Reading a nanobody interface on a tail terminator

The target is a tail terminator protein from Alphaproteobacteria. The site is a patch of helical surface with neighbouring loops, and the binder is a nanobody. Every structure and outcome here comes from computation, and no binding has been measured.

Target sequence: MPSTRERVLQAVADLLKTALPQAAHSRNEVKPQIIPAGGFVNVDDGDPGEPEVTLNPTTYIFSHEIPVEVAANGTRSLSAEARLDAMLQAIGTAVAADRTLGGLCDYLLVSAATTEPLTAEGAPVSRAALIGITAVYGTPDPLN

Starting nanobody: EVQLVESGGGLVQAGGSLRLSCVASGITVENSLMAWYRQPPGNERDWVATIVRNLTSYADSVKGRFTVSRDNAKNTLYLQMNSLEPEDTATYYCWDFAGDIWGQGTLVTVSS

Structure prediction before any mutation:
């Protein structure tokens, strides 16, 4: 059975696949030079950071920031900015519908997106965003 | 070939209701990020609502009055429009994100 940390990461990835089933999904990868027509999403494992420890019983509480990279191409009808925004809104809606990952964490927080253009020779105009999904969860065993 | 065909537009009095349909072929609406847009006469296209799987979102101007849904067996997207106002007068389009496909549009006119 995977550790609590791994189960949280898998659940975040699955939430993103539910939000954007048309997109190409990856984990701990770099974005491709040519962004697929359905868009691209990457989930990085991030860093659980230093836990807060409570007693009776001993519980390690993590605020685990999980970086998520999102990218979209522009098309003739809609800009890369507009298409990226549609993807970000879908992610926001999915998080709002399940802020606890079905009870696996205490809550999810989503950071504001930072965006940048993507430039690659011969590629369509595209744009990427970096967002953070913070999962707050407790475990009696930080390695389990 | 991907095609989207809207229907259900027409003339309706303010306060009335109307349901638009978007029949899709060449894609599966269940696994697509799709949206409704509208273009008021003489204006730009405005976003109305988005649906992907069972997740929906709405522009503030239509929230509480419009409902987007789909019928996977008919491969069809719906926009239920209630409490219509003259400001809702526009040509309504459905759109598929991945293919960047638009329907031909269906005209909705709301009279006061």
């Amino acid at each position: 059975m995977p550790s609590t940390r791994e189960r949280v990461l898998q659940a975040v990835a699955d939430l993103l696949k539910t939000a954007l089933p048309q997109a190409a999904h990856s984990r701990n990868e770099v974005k491709p030079q040519i962004i697929p027509a359905g868009g691209f999403v990457n989930v990085d494992d991030g860093d659980p950071g230093e836990p807060e420890v409570t007693l009776n019983p001993t519980t390690y509480i993590f605020s685990h920031e999980i970086p998520v990279e999102v990218a979209a191409n522009g098309t003739r009808s809609l800009s890369a900015e507009a298409r990226l925004d549609a993807m970000l809104q879908a992610i926001g809606t999915a998080v709002a519908a399940d802020r606890t990952l079905g009870g696996l964490c205490d809550y999810l927080l989503v950071s504001a997106a930072t965006t940048e253009p993507l430039t690659a020779e011969g590629a369509p105009v595209s744009r990427a965003a970096l967002i953070g999904i913070t999962a707050v969860y407790g475990t009696p065993d930080p390695l389990n | 070939e991907v095609q989207l065909v809207e229907s259900g537009g027409g003339l309706v009095q303010a306060g009335g209701s109307l349901r638009l349909s978007c029949v899709a072929s060449g894609i599966t609406v269940e696994n697509s990020l799709m949206a409704w847009y509208r273009q008021p006469p003489g204006n730009e296209r405005d976003w109305v609502a988005t649906i992907v799987r069972n997740l929906t979102s709405y522009a503030d101007s239509v929230k509480g009055r419009f409902t987007v849904s789909r019928d996977n067996a008919k491969n069809t997207l719906y926009l239920q429009m209630n409490s219509l106002e003259p400001e809702d007068t526009a040509t309504y389009y459905c759109w598929d994100f991945a293919g960047d496909i638009w329907g031909q549009g269906t005209l909705v006119t709301v009279s006061s």

Positions are numbered sequentially along each chain, without an antibody numbering scheme. The binder's CDR2 lies against the target's A19, P21, T93 and A94, and its CDR3 reaches toward G38, the T75 to L78 loop and the helix carrying R83. Each variant is built on, and compared with, the best so far, which we call the working design.

What does D to T at position 100 do to the binder's predicted affinity? Nothing meaningful. The CDR3 aspartate hydrogen-bonds to the target's T75 and S77, whereas threonine bonds backbone to backbone with R76 and S77. The binder's W102 loses its bond to S77, but its W95 and G99 each gain one, so the rearrangement may compensate. Aspartate stays.

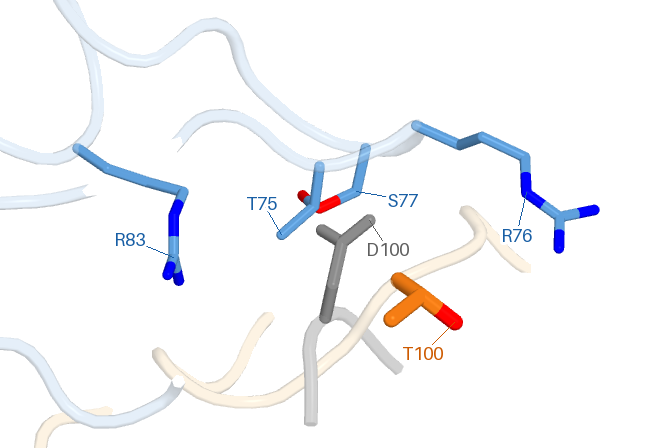
D to T at position 100 near T75, R76 and S77, with the old side chain gray, the new one orange and target residues blue. Here and below, any dashes link polar atoms that lie close in one sampled model; the text goes by what most predictions agree on, which may be fewer bonds.

Is L to I at position 33 bad news for predicted binding? Yes, it is. This CDR1 leucine rests on the target's Q22, while isoleucine meets L20 instead. The two are equally large and similarly oily, so the position of the branch probably matters. We keep leucine.

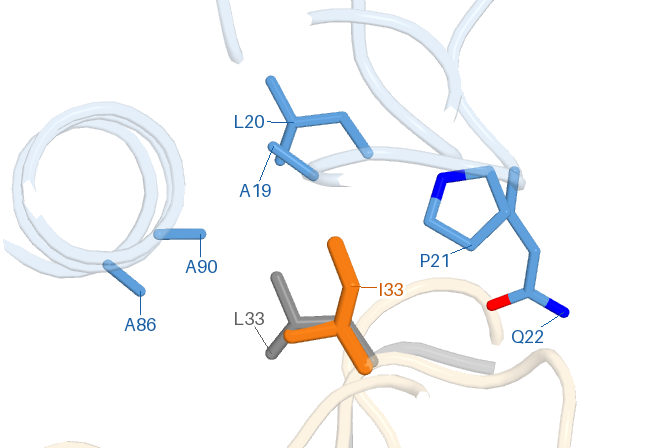
L to I at position 33, with the target's L20, P21 and Q22.

Tell me whether the variant with L to M at position 55 and A to T at position 98 gains or loses predicted affinity. It gains. Flexible methionine in CDR2 keeps leucine's contacts with the target's T93 and A94 and also reaches T18 and A19. In CDR3, position 98 moves from the target's Q22 to A37 and G38. We cannot divide the credit, and both mutations enter the working design.

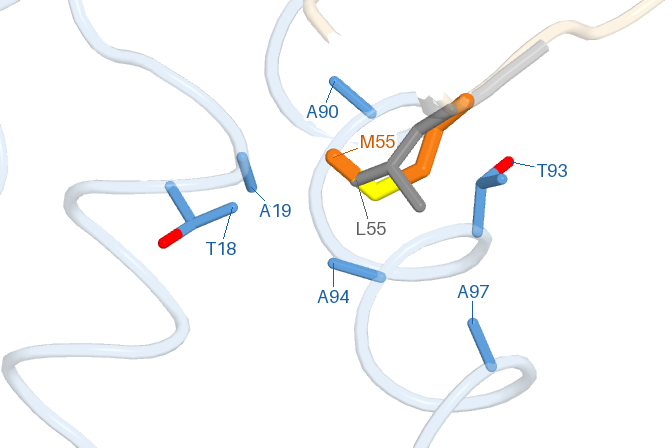
L to M at position 55, with the target's T18, A19, T93 and A94.

Could V to K at position 52, S to R at 57, W to F at 95 and F to P at 97 give a tighter hold? No, the predicted hold is far looser, and no reliable complex emerges. Before, V52 lies on the target's A19 and P21, S57 grazes Q89 and T93, and W95 covers L78. F97 sits against G38, R83 and M87, with a backbone hydrogen bond to R83. Adding charges while removing aromatic surface could hurt in several ways, so no single culprit stands out. All are dropped.

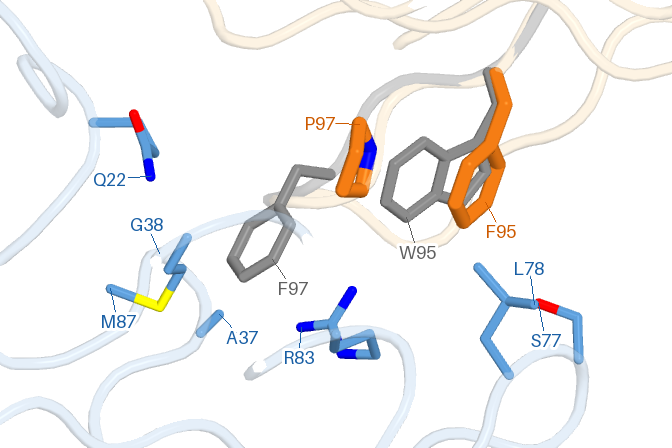
F to P at position 97 and W to F at 95, overlaid on the earlier pose near the target's L78, R83 and M87.

What does R to N at position 53 do to predicted affinity? It raises it. The CDR2 arginine leans on the target's P21, while asparagine hydrogen-bonds to the backbone of T18. A short amide suits an exposed backbone group and has less flexibility to give up on binding, which may explain the gain. Asparagine is carried forward.

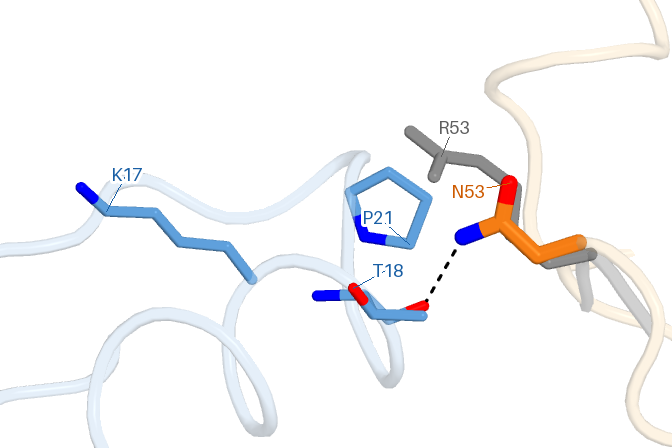
R to N at position 53, with the target's K17, T18 and P21.

Are S to H at position 32 and T to K at position 98 bad news for predicted binding? Yes, together they are. Histidine packs against and hydrogen-bonds to the target's Q22, where serine has no lasting contact. Lysine also reaches Q22 while keeping A37 and G38. The binder's N31 gains P21, but its L33 loses Q22, so the newcomers may simply displace a useful contact. Neither is kept.

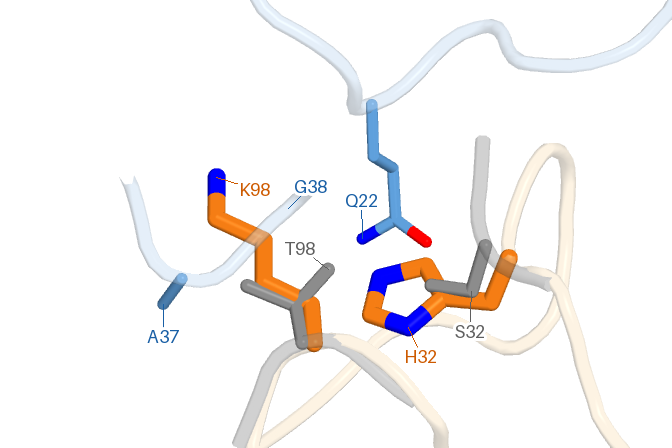
T to K at position 98 and S to H at 32, with the target's Q22, A37 and G38.

Tell me whether F to A at position 97 with T to I at position 98 gains or loses predicted affinity. It loses heavily, and the binder cannot be placed with confidence. Alanine removes the ring lying among the target's G38, R83 and M87, probably leaving a gap. Isoleucine also changes the side chain facing A37 and G38, so the ring's role remains an inference. The working design stands.

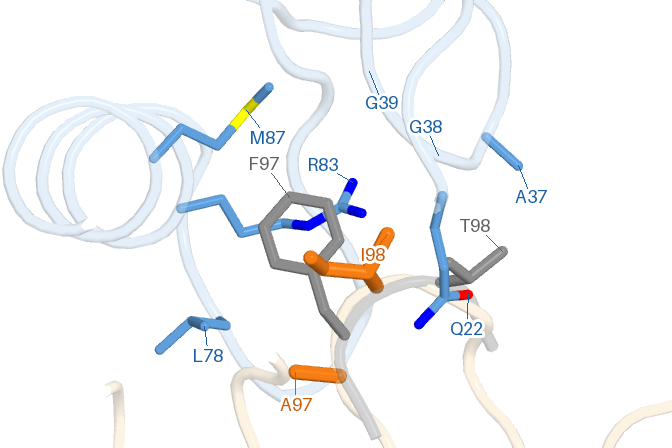
F to A at position 97 and T to I at 98, with the target's A37, G38, R83 and M87.

Could S to L at position 57 give a tighter hold? No, the predicted hold stays similar. Serine only brushes the target's T93, while leucine settles against Q89. The binder's N31, S32 and T98 gain hydrogen bonds to Q22, but L33 loses Q22 and M55 loses T18. Gains and losses seem to cancel, and serine stays.

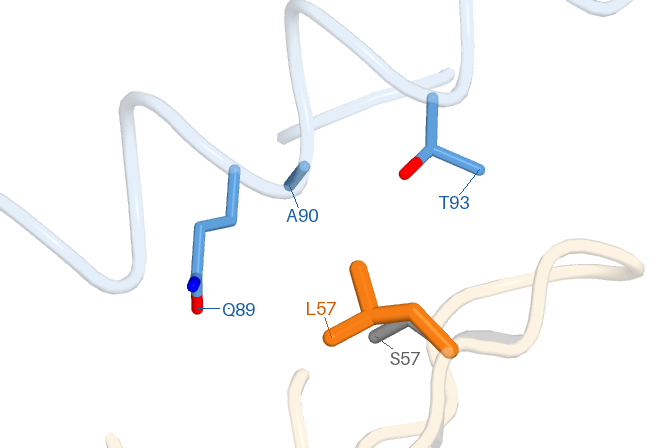
S to L at position 57, with the target's Q89, A90 and T93.

What do N to L at position 31 and F to W at position 97 do to predicted affinity? They lower it sharply, leaving no trustworthy pose. N31 only skims the target's P21 and Q22, whereas F97 is well seated against G38, R83 and M87. Tryptophan may be too bulky for that space, although leucine could share the blame. Both are discarded.

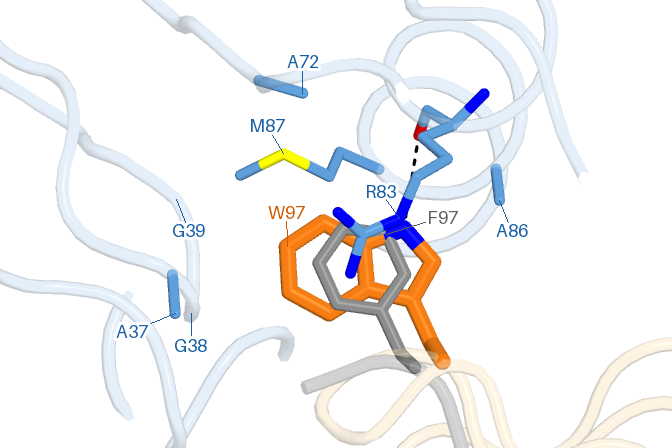
F to W at position 97, with the target's G38, R83 and M87.

Are S to H at position 32 and M to L at position 55 bad news for predicted binding? No, neither good nor bad. Like serine, histidine finds no stable partner this time. Leucine keeps the target's A94 but gives up T18, A19 and T93, while the binder's N31 gains P21 and L33 loses Q22. The contacts do not explain why these losses cost so little. The working design is unchanged.

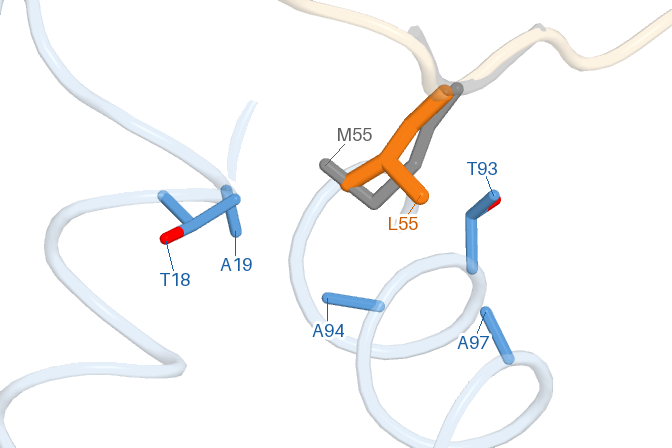
M to L at position 55, with the target's T18, A19, T93 and A94.

Tell me whether N to D at position 53, M to L at 55, S to F at 57 and D to G at 100 gain or lose predicted affinity. They lose a great deal, with no dependable model of the complex. Aspartate cannot donate a hydrogen bond as asparagine can, which may matter at the target's T18 backbone. Glycine removes the side chain beside T75 and S77. The other two mutations reshape the surface facing T93, so the cause is unresolved. None is kept.

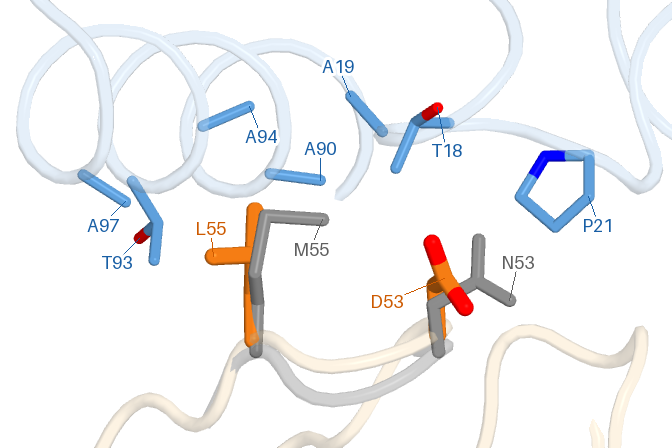
M to L at position 55 and N to D at 53, overlaid on the earlier pose near the target's T18, A19 and T93.

Could M to I at position 34, M to L at 55, S to L at 57 and T to K at 98 give a tighter hold? Yes, the prediction is tighter. L55 gives up the target's T18 but keeps A19, T93 and A94, and L57 covers Q89 and T93, where serine hardly reached. K98 adds Q22 to A37 and G38, and the binder's W95 gains R83. Position 34 has no regular target contact before or after. Three of these mutations have appeared before without a gain, so context or the new isoleucine may matter. All four join the working design.

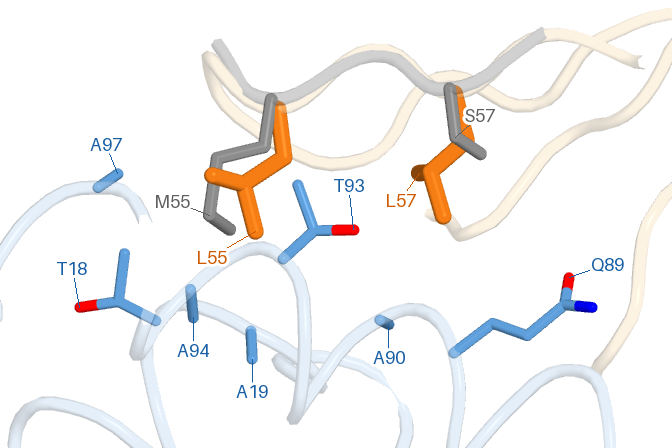
M to L at position 55 and S to L at 57, with the target's A19, Q89, T93 and A94.

What does D to K at position 100 do to predicted affinity? It lowers it greatly, and no convincing pose is found. Aspartate's hydrogen bonds to the target's T75 and S77 are at stake, but threonine was tolerated earlier. The likelier problem is a long, positive side chain near the target's R76 and R83. Aspartate remains.

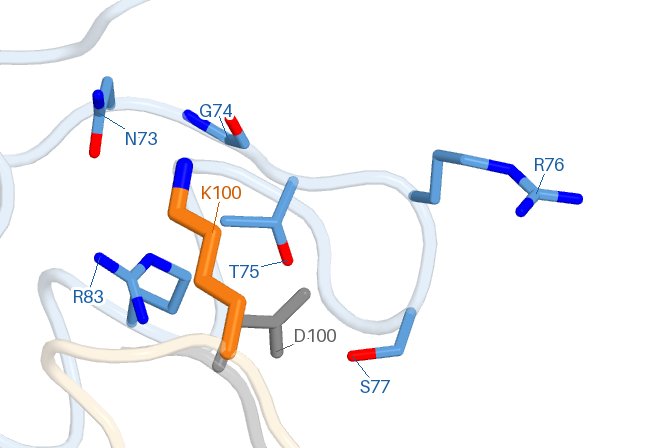
D to K at position 100, overlaid on the earlier pose near the target's T75, R76, S77 and R83.

Is L to H at position 33 bad news for predicted binding? Yes, very bad. Histidine trades leucine's packing on the target's Q22 for a backbone hydrogen bond to it and a contact with A86. The binder's F97 also loses Q22. As with isoleucine, a different shape seems to spoil the fit, and leucine stays.

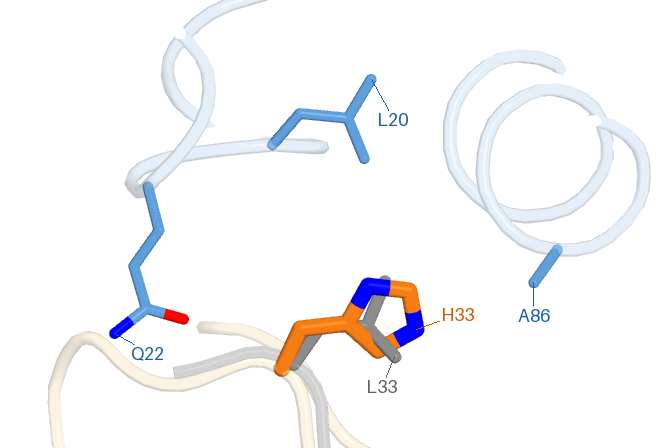
L to H at position 33, with the target's L20, Q22 and A86.

Tell me whether L to M at position 55 with L to F at position 57 gains or loses predicted affinity. It loses. Both side chains keep their partners and add the target's A90, yet the binder's F97 loses Q22 and W102 loses L78. Extra bulk in CDR2 may tilt the binder and loosen contacts elsewhere. Both leucines stay.

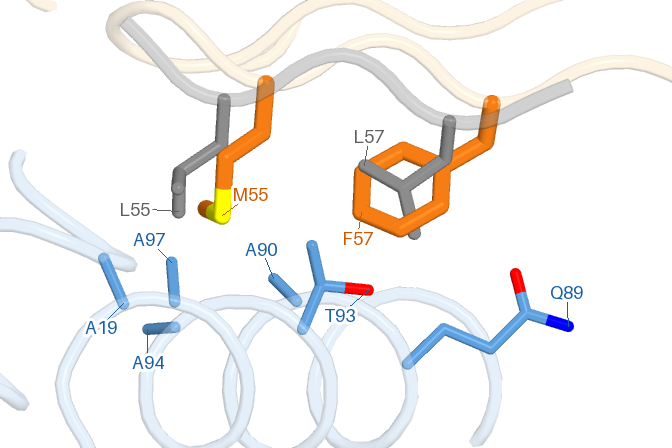
L to M at position 55 and L to F at 57, with the target's Q89, A90, T93 and A94.

The best design overall carries M to I at position 34, R to N at 53, S to L at 57 and A to K at 98. It is predicted to bind far better than the start, with a confidently modelled interface.

Final nanobody: EVQLVESGGGLVQAGGSLRLSCVASGITVENSLIAWYRQPPGNERDWVATIVNNLTLYADSVKGRFTVSRDNAKNTLYLQMNSLEPEDTATYYCWDFKGDIWGQGTLVTVSS

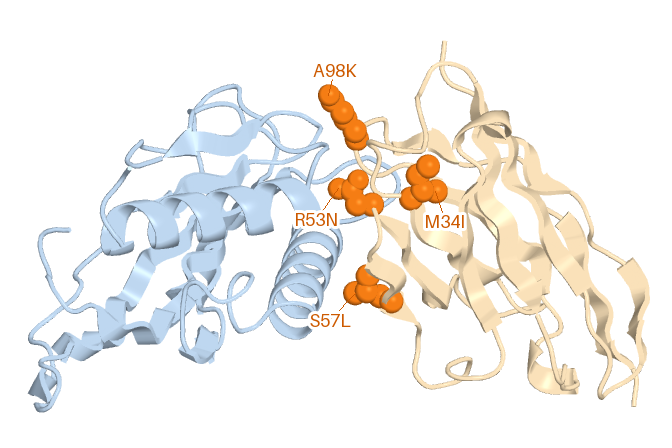
The final complex, with the target pale blue, the binder pale orange and side chains that differ from the start as orange spheres.

What does this target want? The predictions favor leucine at binder position 33 against the target's Q22, and a short amide at 53 for the T18 backbone. They favor moderate hydrophobic side chains at 55 and 57 over A19, Q89, T93 and A94, and lysine at 98 along Q22, A37 and G38, though these help only in certain combinations. Position 100 suits a small polar or acidic residue beside T75 and S77. The binder's V52 on P21, and W95 and W102 around L78, complete the surface. Phenylalanine at 97, among G38, R83 and M87, looks central: every variant replacing it fares far worse, although each carries other mutations too.

The predictions argue against lysine at 100, isoleucine or histidine at 33, and enlarging 55 and 57 together. They also caution against chasing new contacts, which often come at the expense of existing ones.